The starting design is a nanobody directed at a cell wall-binding protein from Micromonospora.

Target sequence: MSGVSLTLHAMTTWLYAYDGGKPFAWTSDGRDYWIVGGSTWWARRDGKWLYSPRGRVVGYFDGQTVYDSDTHRPAYFVG

Starting nanobody: QVQLVESGGGLVQAGGSLRLSCAVSGRTSDVNGVGWFRQAPGKEREFVAGIFWSSGRTYVADSAKGRFTISRDNAKNSVYLQMDSLKPEDTALYYCAANVASRTTIKTNEDYYNYWGQGTQVTVSS

Backbone model:
């Protein structure tokens, strides 16, 4: 068998700002979301809900859009 | 990353004024808003005032409305809290905090703020 080496790339899902499309956060496990540019934990996903580190709902998914939990307006989209 | 450093706290007599500064550094292009919060001994941290970075729109909590003004200096990447007509009830540790999420409103709940300074003490004597 030829020595084909498969480089395993982690599945990374990105959230982009709804206005302007700048990268905001990423996840590699679909659960914990991290702010781009560092190691700052943004939120944990449970079902459709995104919870802050203190456990407050800060957003929710509907399809590929994340809505702000206070205003119910689009905040991010999955890219 | 975003770093915030507060300064300008101190001791002031009731009725006096104080101006707090918040120097914002790091990935400042990611900042959507900056808020001031305060925590008095034995109390939960509470929102004081906020400013939306791109538009300069501001919001001041009812307890501080008419007495406190928030402003910014984009050239210095700094946010200021001008506190006038200070009362002993304003005694607290004052924090500035940055929201880096893409939002259209100023958030008053601290859970929307992703980066925090270490605080500056304001003490108002009667």
């Amino acid at each position: 068998m030829s020595g084909v080496s498969l480089t395993l790339h982690a599945m990374t899902t990105w959230l982009y700002a709804y206005d302007g499309g700048k990268p905001f956060a990423w996840t590699s496990d679909g659960r914990d979301y991290w702010i781009v540019g560092g190691s700052t934990w943004w939120a944990r996903r449970d079902g459709k809900w995104l919870y802050s580190p203190r456990g407050r709902v800060v957003g929710y998914f509907d399809g590929q859009t994340v809505y702000d939990s206070d205003t119910h307006r689009p905040a991010y989209f999955v890219g | 990353q975003v770093q915030l450093v507060e300064s300008g706290g101190g001791l002031v007599q009731a009725g006096g004024s104080l101006r707090l500064s918040c120097a914002v550094s790091g990935r400042t292009s990611d900042v959507n808003g900056v808020g001031w919060f305060r925590q008095a001994p034995g109390k939960e941290r509470e929102f004081v005032a906020g400013i939306f970075w791109s538009s300069g729109r501001t919001y001041v909590a009812d307890s501080a409305k008419g007495r406190f003004t928030i402003s910014r200096d984009n050239a210095k990447n700094s946010v200021y809290l001008q506190m006038d007509s200070l009362k002993p009830e304003d005694t607290a540790l004052y924090y500035c905090a940055a929201n880096v999420a893409s939002r259209t409103t100023i958030k008053t709940n601290e859970d929307y703020y992703n980066y925090w300074g270490q605080g500056t003490q304001v003490t108002v004597s009667s």

Residues are numbered sequentially along each chain, not by an antibody scheme. All structures and binding effects are evaluated in silico, not measured.

The nanobody sits on the target mainly through its CDR3 loop. Its Val100 and Asn114 rest on target Ile35, Ala101 on target Phe24, and Tyr115 hydrogen-bonds to target Thr40. Lys107 forms salt bridges with target Asp68 and Asp70, close to where Tyr112 lies. Asn109, Glu110 and Asp111 meet a basic patch formed by target Arg54 and Arg56. This design is the initial lead, and every mutation below is in the nanobody.

The first candidate changes asparagine 109 to leucine and asparagine 114 to phenylalanine, and it is a poorer predicted binder. The original amides lie against target Arg56 and Ile35, respectively. With hydrophobic groups in their place, no reliable pose emerges. Lost polarity or added bulk could be responsible, but the two mutations cannot be separated.

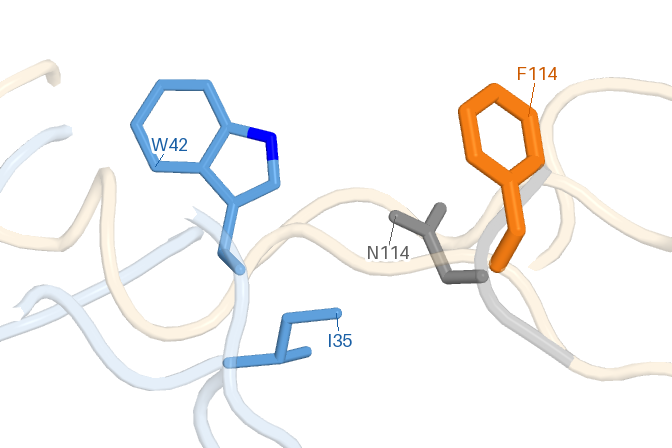
Asparagine 114 to phenylalanine, overlaid on the earlier pose near target Ile35 and Trp42, with the old side chain gray, the new one orange and target residues blue. In every panel, a dashed line is a polar contact in that particular model; the description keeps to bonds found in a majority of the models.

Combining serine 102 to asparagine with tyrosine 112 to leucine underperforms in silico. Ser102 only grazes target Tyr76, whereas Tyr112 lies against target Val58 and Asp70 and hydrogen-bonds to target Ser69 and Asp70. A leucine side chain cannot make such bonds, which may matter, though the candidate's placement is too uncertain to tell.

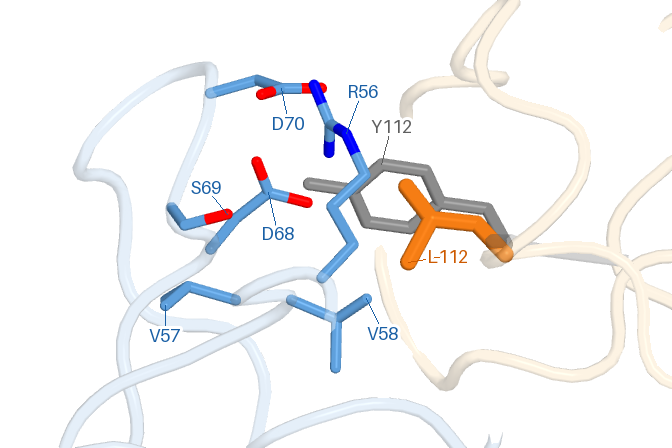
Tyrosine 112 to leucine, overlaid on the earlier pose beside target Val58, Ser69 and Asp70.

The next candidate carries valine 100 to phenylalanine, alanine 101 to isoleucine, arginine 103 to glutamate and lysine 107 to arginine. It too is a poorer predicted binder. It enlarges the small residues facing target Ile35 and Phe24, reverses a charge near target Ala75 and alters the partner of target Asp68 and Asp70. Its binding mode is unresolved, and no single cause can be assigned.

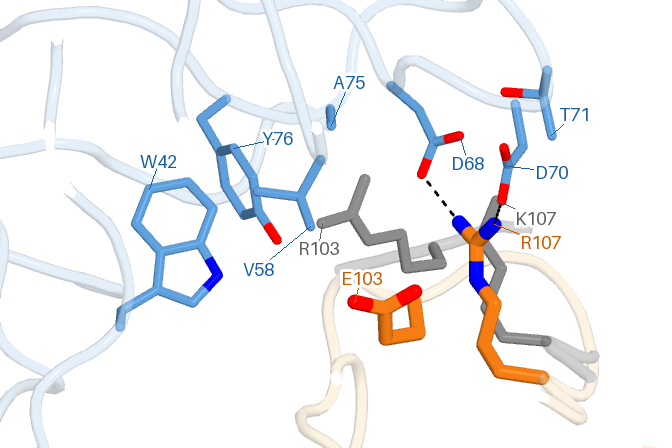
Lysine 107 to arginine and arginine 103 to glutamate, shown with target Asp68, Asp70, Ala75 and Tyr76.

Aspartate 111 to glycine, made alone, underperforms in silico. The aspartate hydrogen-bonds to target Ser52 and nestles against target Arg54 and Arg56, a natural setting for a negative charge. Glycine removes that side chain and may loosen the loop, plausibly explaining why the nanobody no longer docks convincingly.

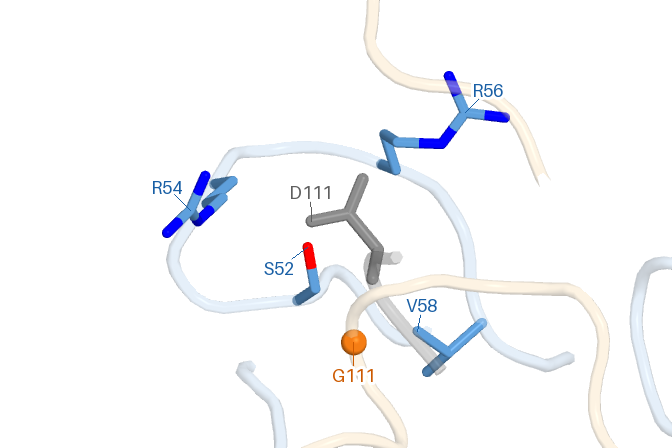
Aspartate 111 to glycine, with target Ser52, Arg54 and Arg56.

A poorer predicted binder also results from alanine 101 to leucine together with lysine 107 to asparagine. Leucine needs more room against target Phe24, and neutral asparagine cannot keep the salt bridges to target Asp68 and Asp70. Either could account for the poorly defined complex.

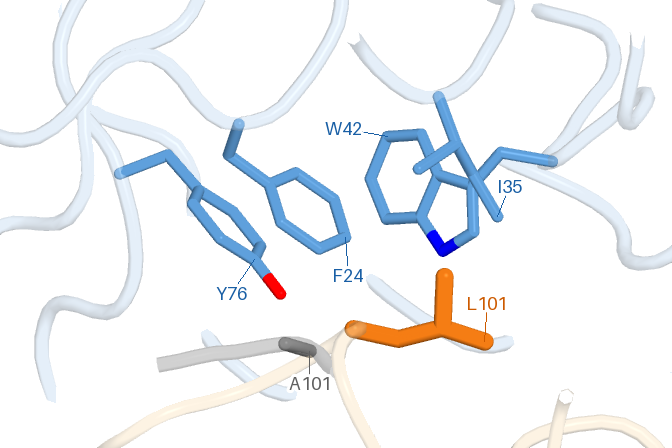
Alanine 101 to leucine, with target Phe24, Ile35, Trp42 and Tyr76.

Another candidate combines serine 102 to tyrosine, asparagine 109 to tyrosine, tyrosine 112 to histidine and tyrosine 115 to phenylalanine. It outperforms the starting design in silico and becomes the current lead. Tyr109 takes over the packing on target Arg56, where a ring offers a broad face to the flat, charged group. Phe115 gives up the hydrogen bond to target Thr40 but packs against both it and target Ile35. His112 retains only the contact with target Val58, and Tyr102 merely brushes target Ala75 and Tyr76. With polar contacts lost, the gain is not readily explained and belongs to the set as a whole.

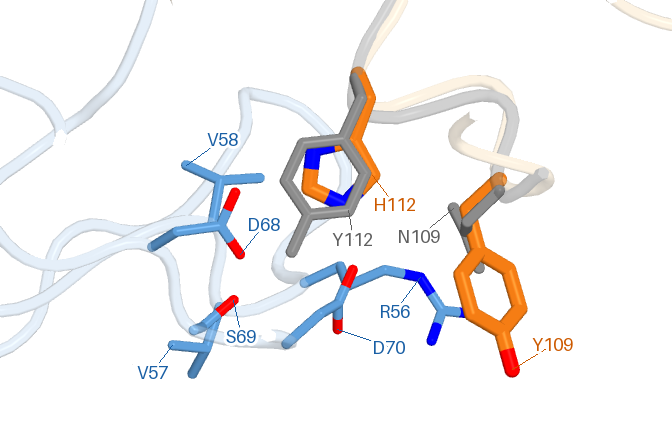
Tyrosine 112 to histidine and asparagine 109 to tyrosine, with target Arg56, Val58, Ser69 and Asp70.

On this new background, lysine 107 to arginine gives a poorer predicted binder. Arginine keeps the positive charge that pairs with target Asp68 and Asp70, yet the model cannot place the nanobody with confidence. Conserving charge is evidently not sufficient in this sequence context.

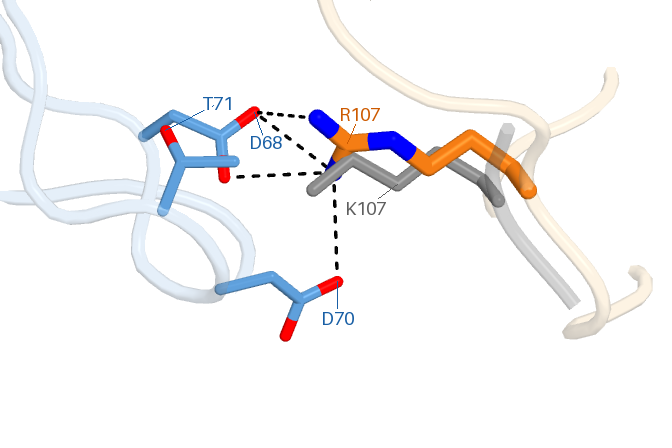
Lysine 107 to arginine, with target Asp68, Asp70 and Thr71.

Aspartate 30 to glutamate with tyrosine 102 to arginine underperforms the current lead by a wide margin in silico. Asp30, in CDR1, forms a salt bridge with target Lys22, and glutamate extends that charge by a carbon. Arginine puts a flexible cation in place of a ring that only skims target Ala75 and Tyr76. No settled pose remains to show which change matters.

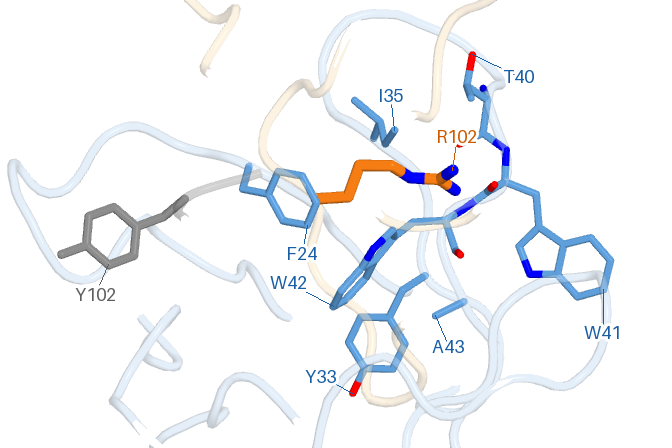
Tyrosine 102 to arginine, overlaid on the earlier pose with target Phe24, Ile35, Thr40 and Trp42.

Arginine 103 to leucine plus phenylalanine 115 to tyrosine leaves predicted binding essentially unchanged. Arg103 has no persistent partner, and leucine makes only a glancing contact with target Asp68. Tyr115 recovers the hydrogen bond to target Thr40 but loses the packing on target Ile35. Elsewhere, Tyr102 meets target Ala17 while Gln1 leaves target Gly37. These exchanges may cancel, and neither mutation is kept.

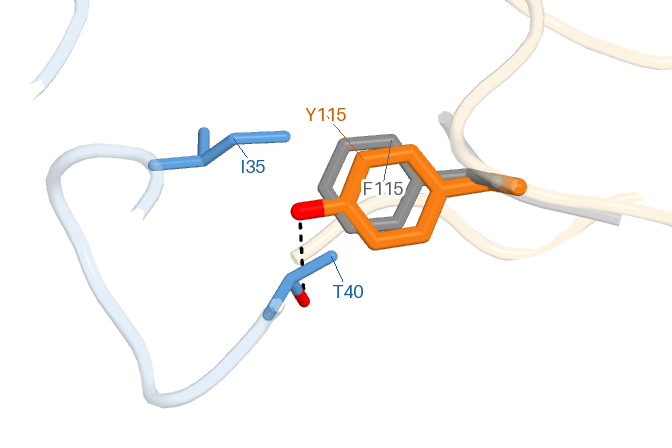
Phenylalanine 115 to tyrosine, with target Ile35 and Thr40.

With asparagine 114 to glutamine, the candidate is a better predicted binder and becomes the current lead. Both amides pack on target Ile35, so the visible differences lie elsewhere. Ala101 now packs on target Trp42, Tyr102 hydrogen-bonds to that tryptophan, and Gln1 bonds to the backbone of target Ile35. Val100 and His112 lose their packing on target Ile35 and Val58, respectively. The longer side chain may reseat the loop toward target Trp42.

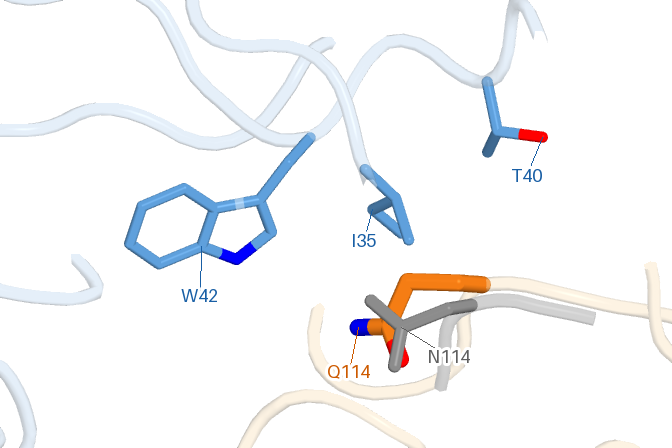
Asparagine 114 to glutamine, with target Ile35, Thr40 and Trp42.

Arginine 57 to lysine, paired with phenylalanine 115 to tyrosine, outperforms the current lead in silico, and both are carried forward. Position 57, in CDR2, has no lasting target contact with either residue. Tyr115 adds a hydrogen bond to target Thr40 while keeping its packing there, although Gln1 loses its backbone bonds to target Ile35 and Val36. The hydroxyl may help, but it brought no net gain in the earlier pairing and is not isolated here.

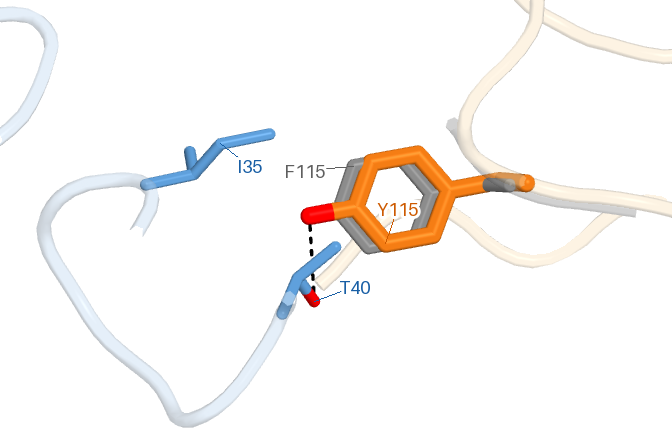
Phenylalanine 115 to tyrosine, beside target Thr40 and Ile35.

Phenylalanine 52 to serine with lysine 107 to arginine yields a far better predicted binder, which takes over as the current lead. Nanobody position 52, in CDR2, makes no consistent target contact before or after. Arg107 keeps the salt bridges to target Asp68 and Asp70, and His112 gains a hydrogen bond to the latter. Meanwhile, Thr105 leaves target Thr71, and Arg27 approaches the like-charged target Lys22. These contacts hardly explain so large a gain. Because Arg107 alone underperformed earlier, its effect probably depends on Ser52 in the nanobody or on the intervening mutations.

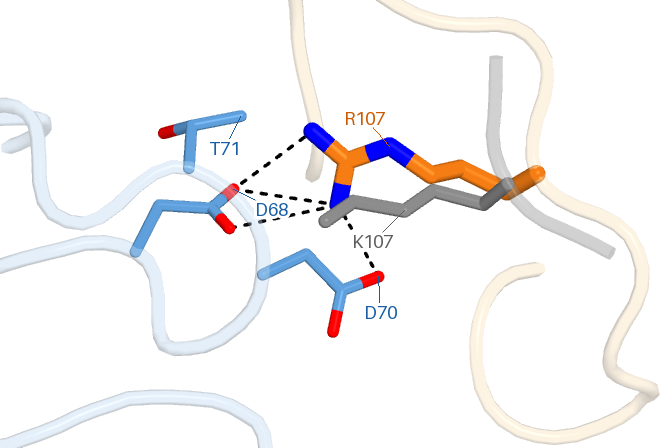
Lysine 107 to arginine, beside target Asp68, Asp70 and Thr71.

Changing tyrosine 102 to glycine and histidine 112 to tyrosine produces a much poorer predicted binder. In the current lead, Tyr102 hydrogen-bonds to target Trp42 and packs on it and on target Val58, whereas glycine only grazes target Tyr76. Tyr112 regains its original contacts with target Val58, Ser69 and Asp70, and Arg103 bonds to the backbone of target Pro74. The missing ring at 102 is therefore the likelier cause, though it is not tested alone.

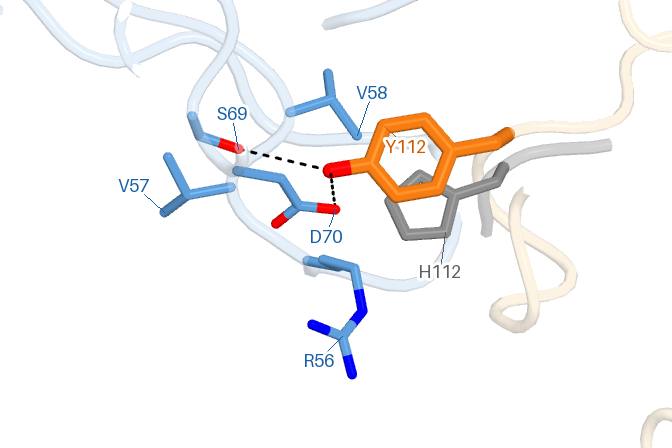
Histidine 112 to tyrosine, with target Val58, Ser69 and Asp70.

The candidate with tyrosine 102 to tryptophan and arginine 103 to phenylalanine underperforms sharply in silico. Trp102 lies against target Asp19 and Ala75, abandoning the tyrosine's site at target Trp42 and Val58. Arg103 by now forms a salt bridge with target Asp19, and phenylalanine finds no stable contact to replace it. Both losses may contribute, and aromatic character alone does not preserve the fit at 102.

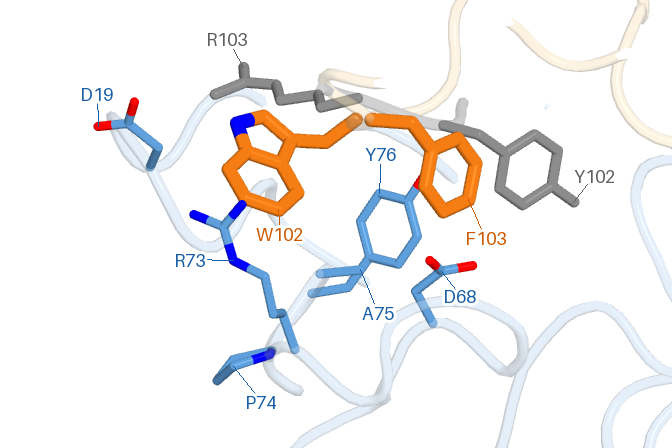
Tyrosine 102 to tryptophan and arginine 103 to phenylalanine, with the old binder overlaid on the new pose near target Asp19, Ala75 and Tyr76.

Alanine 101 to phenylalanine makes a far poorer predicted binder. The alanine's methyl group fits against target Phe24 and Trp42 while its backbone hydrogen-bonds to target Tyr76. With phenylalanine, no dependable pose is found. The site probably lacks room, consistent with the earlier candidates carrying isoleucine or leucine here.

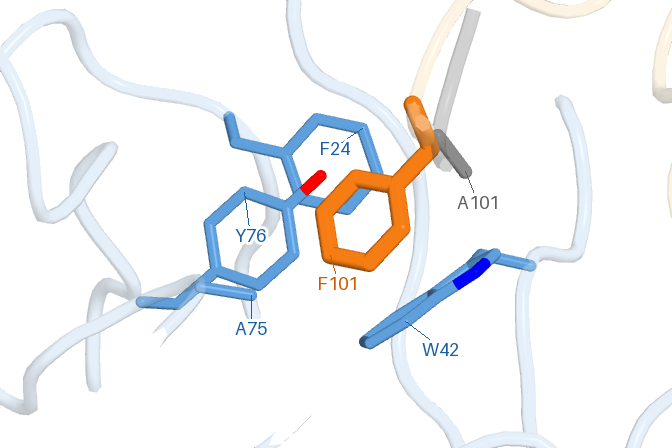
Alanine 101 to phenylalanine, overlaid on the earlier pose among target Phe24, Trp42 and Tyr76.

Tyrosine 109 to glutamine also underperforms heavily in silico. Glutamine still lies against target Arg56, but Asp111 loses its salt bridge to that residue. The tyrosine ring may hold the arginine in place through a cation–π interaction, which an amide or a leucine cannot supply.

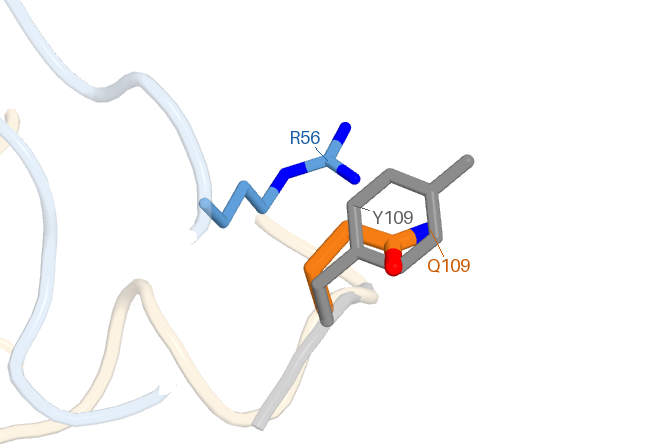
Tyrosine 109 to glutamine, with target Arg56.

The best design overall is the lead obtained with phenylalanine 52 to serine and lysine 107 to arginine. It also carries Lys57, Tyr102, Tyr109, His112 and Gln114, with position 115 back to tyrosine. It is a far better predicted binder than the start, and its interface is confidently modelled.

Final nanobody: QVQLVESGGGLVQAGGSLRLSCAVSGRTSDVNGVGWFRQAPGKEREFVAGISWSSGKTYVADSAKGRFTISRDNAKNSVYLQMDSLKPEDTALYYCAANVAYRTTIRTYEDHYQYWGQGTQVTVSS

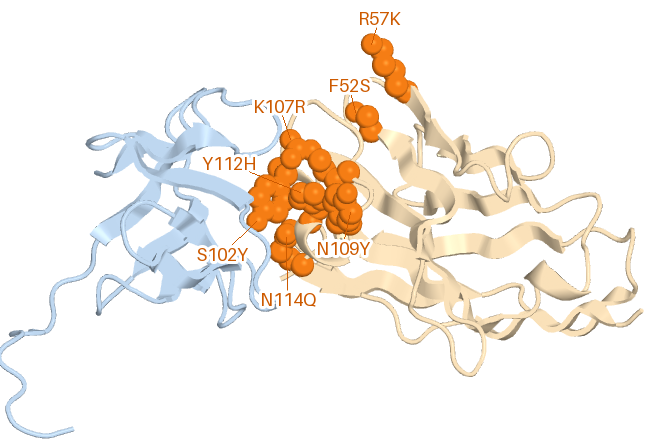
The whole final complex, with the target pale blue, the nanobody pale orange and the side chains that differ from the start as orange spheres.

For this target, the predictions favor a CDR3 that combines a close aromatic fit with complementary charges. Target Phe24 and Trp42 suit a small alanine at nanobody position 101, followed by a tyrosine at 102 that reaches target Trp42 and Val58. The patch of target Ser52, Arg54 and Arg56 suits a tyrosine ring at 109 and acids at 110 and 111, although 110 was never varied. Target Asp68 and Asp70 take a cation at 107, with arginine favored only in the later background, and histidine at 112 adds a hydrogen bond. Glutamine at 114 and tyrosine at 115 cover target Ile35 and Thr40, while Asp30 and Arg103 pair with target Lys22 and Asp19.

The predictions most clearly disfavor bulk at 101, removing the acid at 111 and exchanging the ring at 109 for glutamine. Replacing Tyr102 also appears costly, though it was only tried alongside other mutations. Even a conservative mutation is best reassessed whenever the surrounding sequence changes.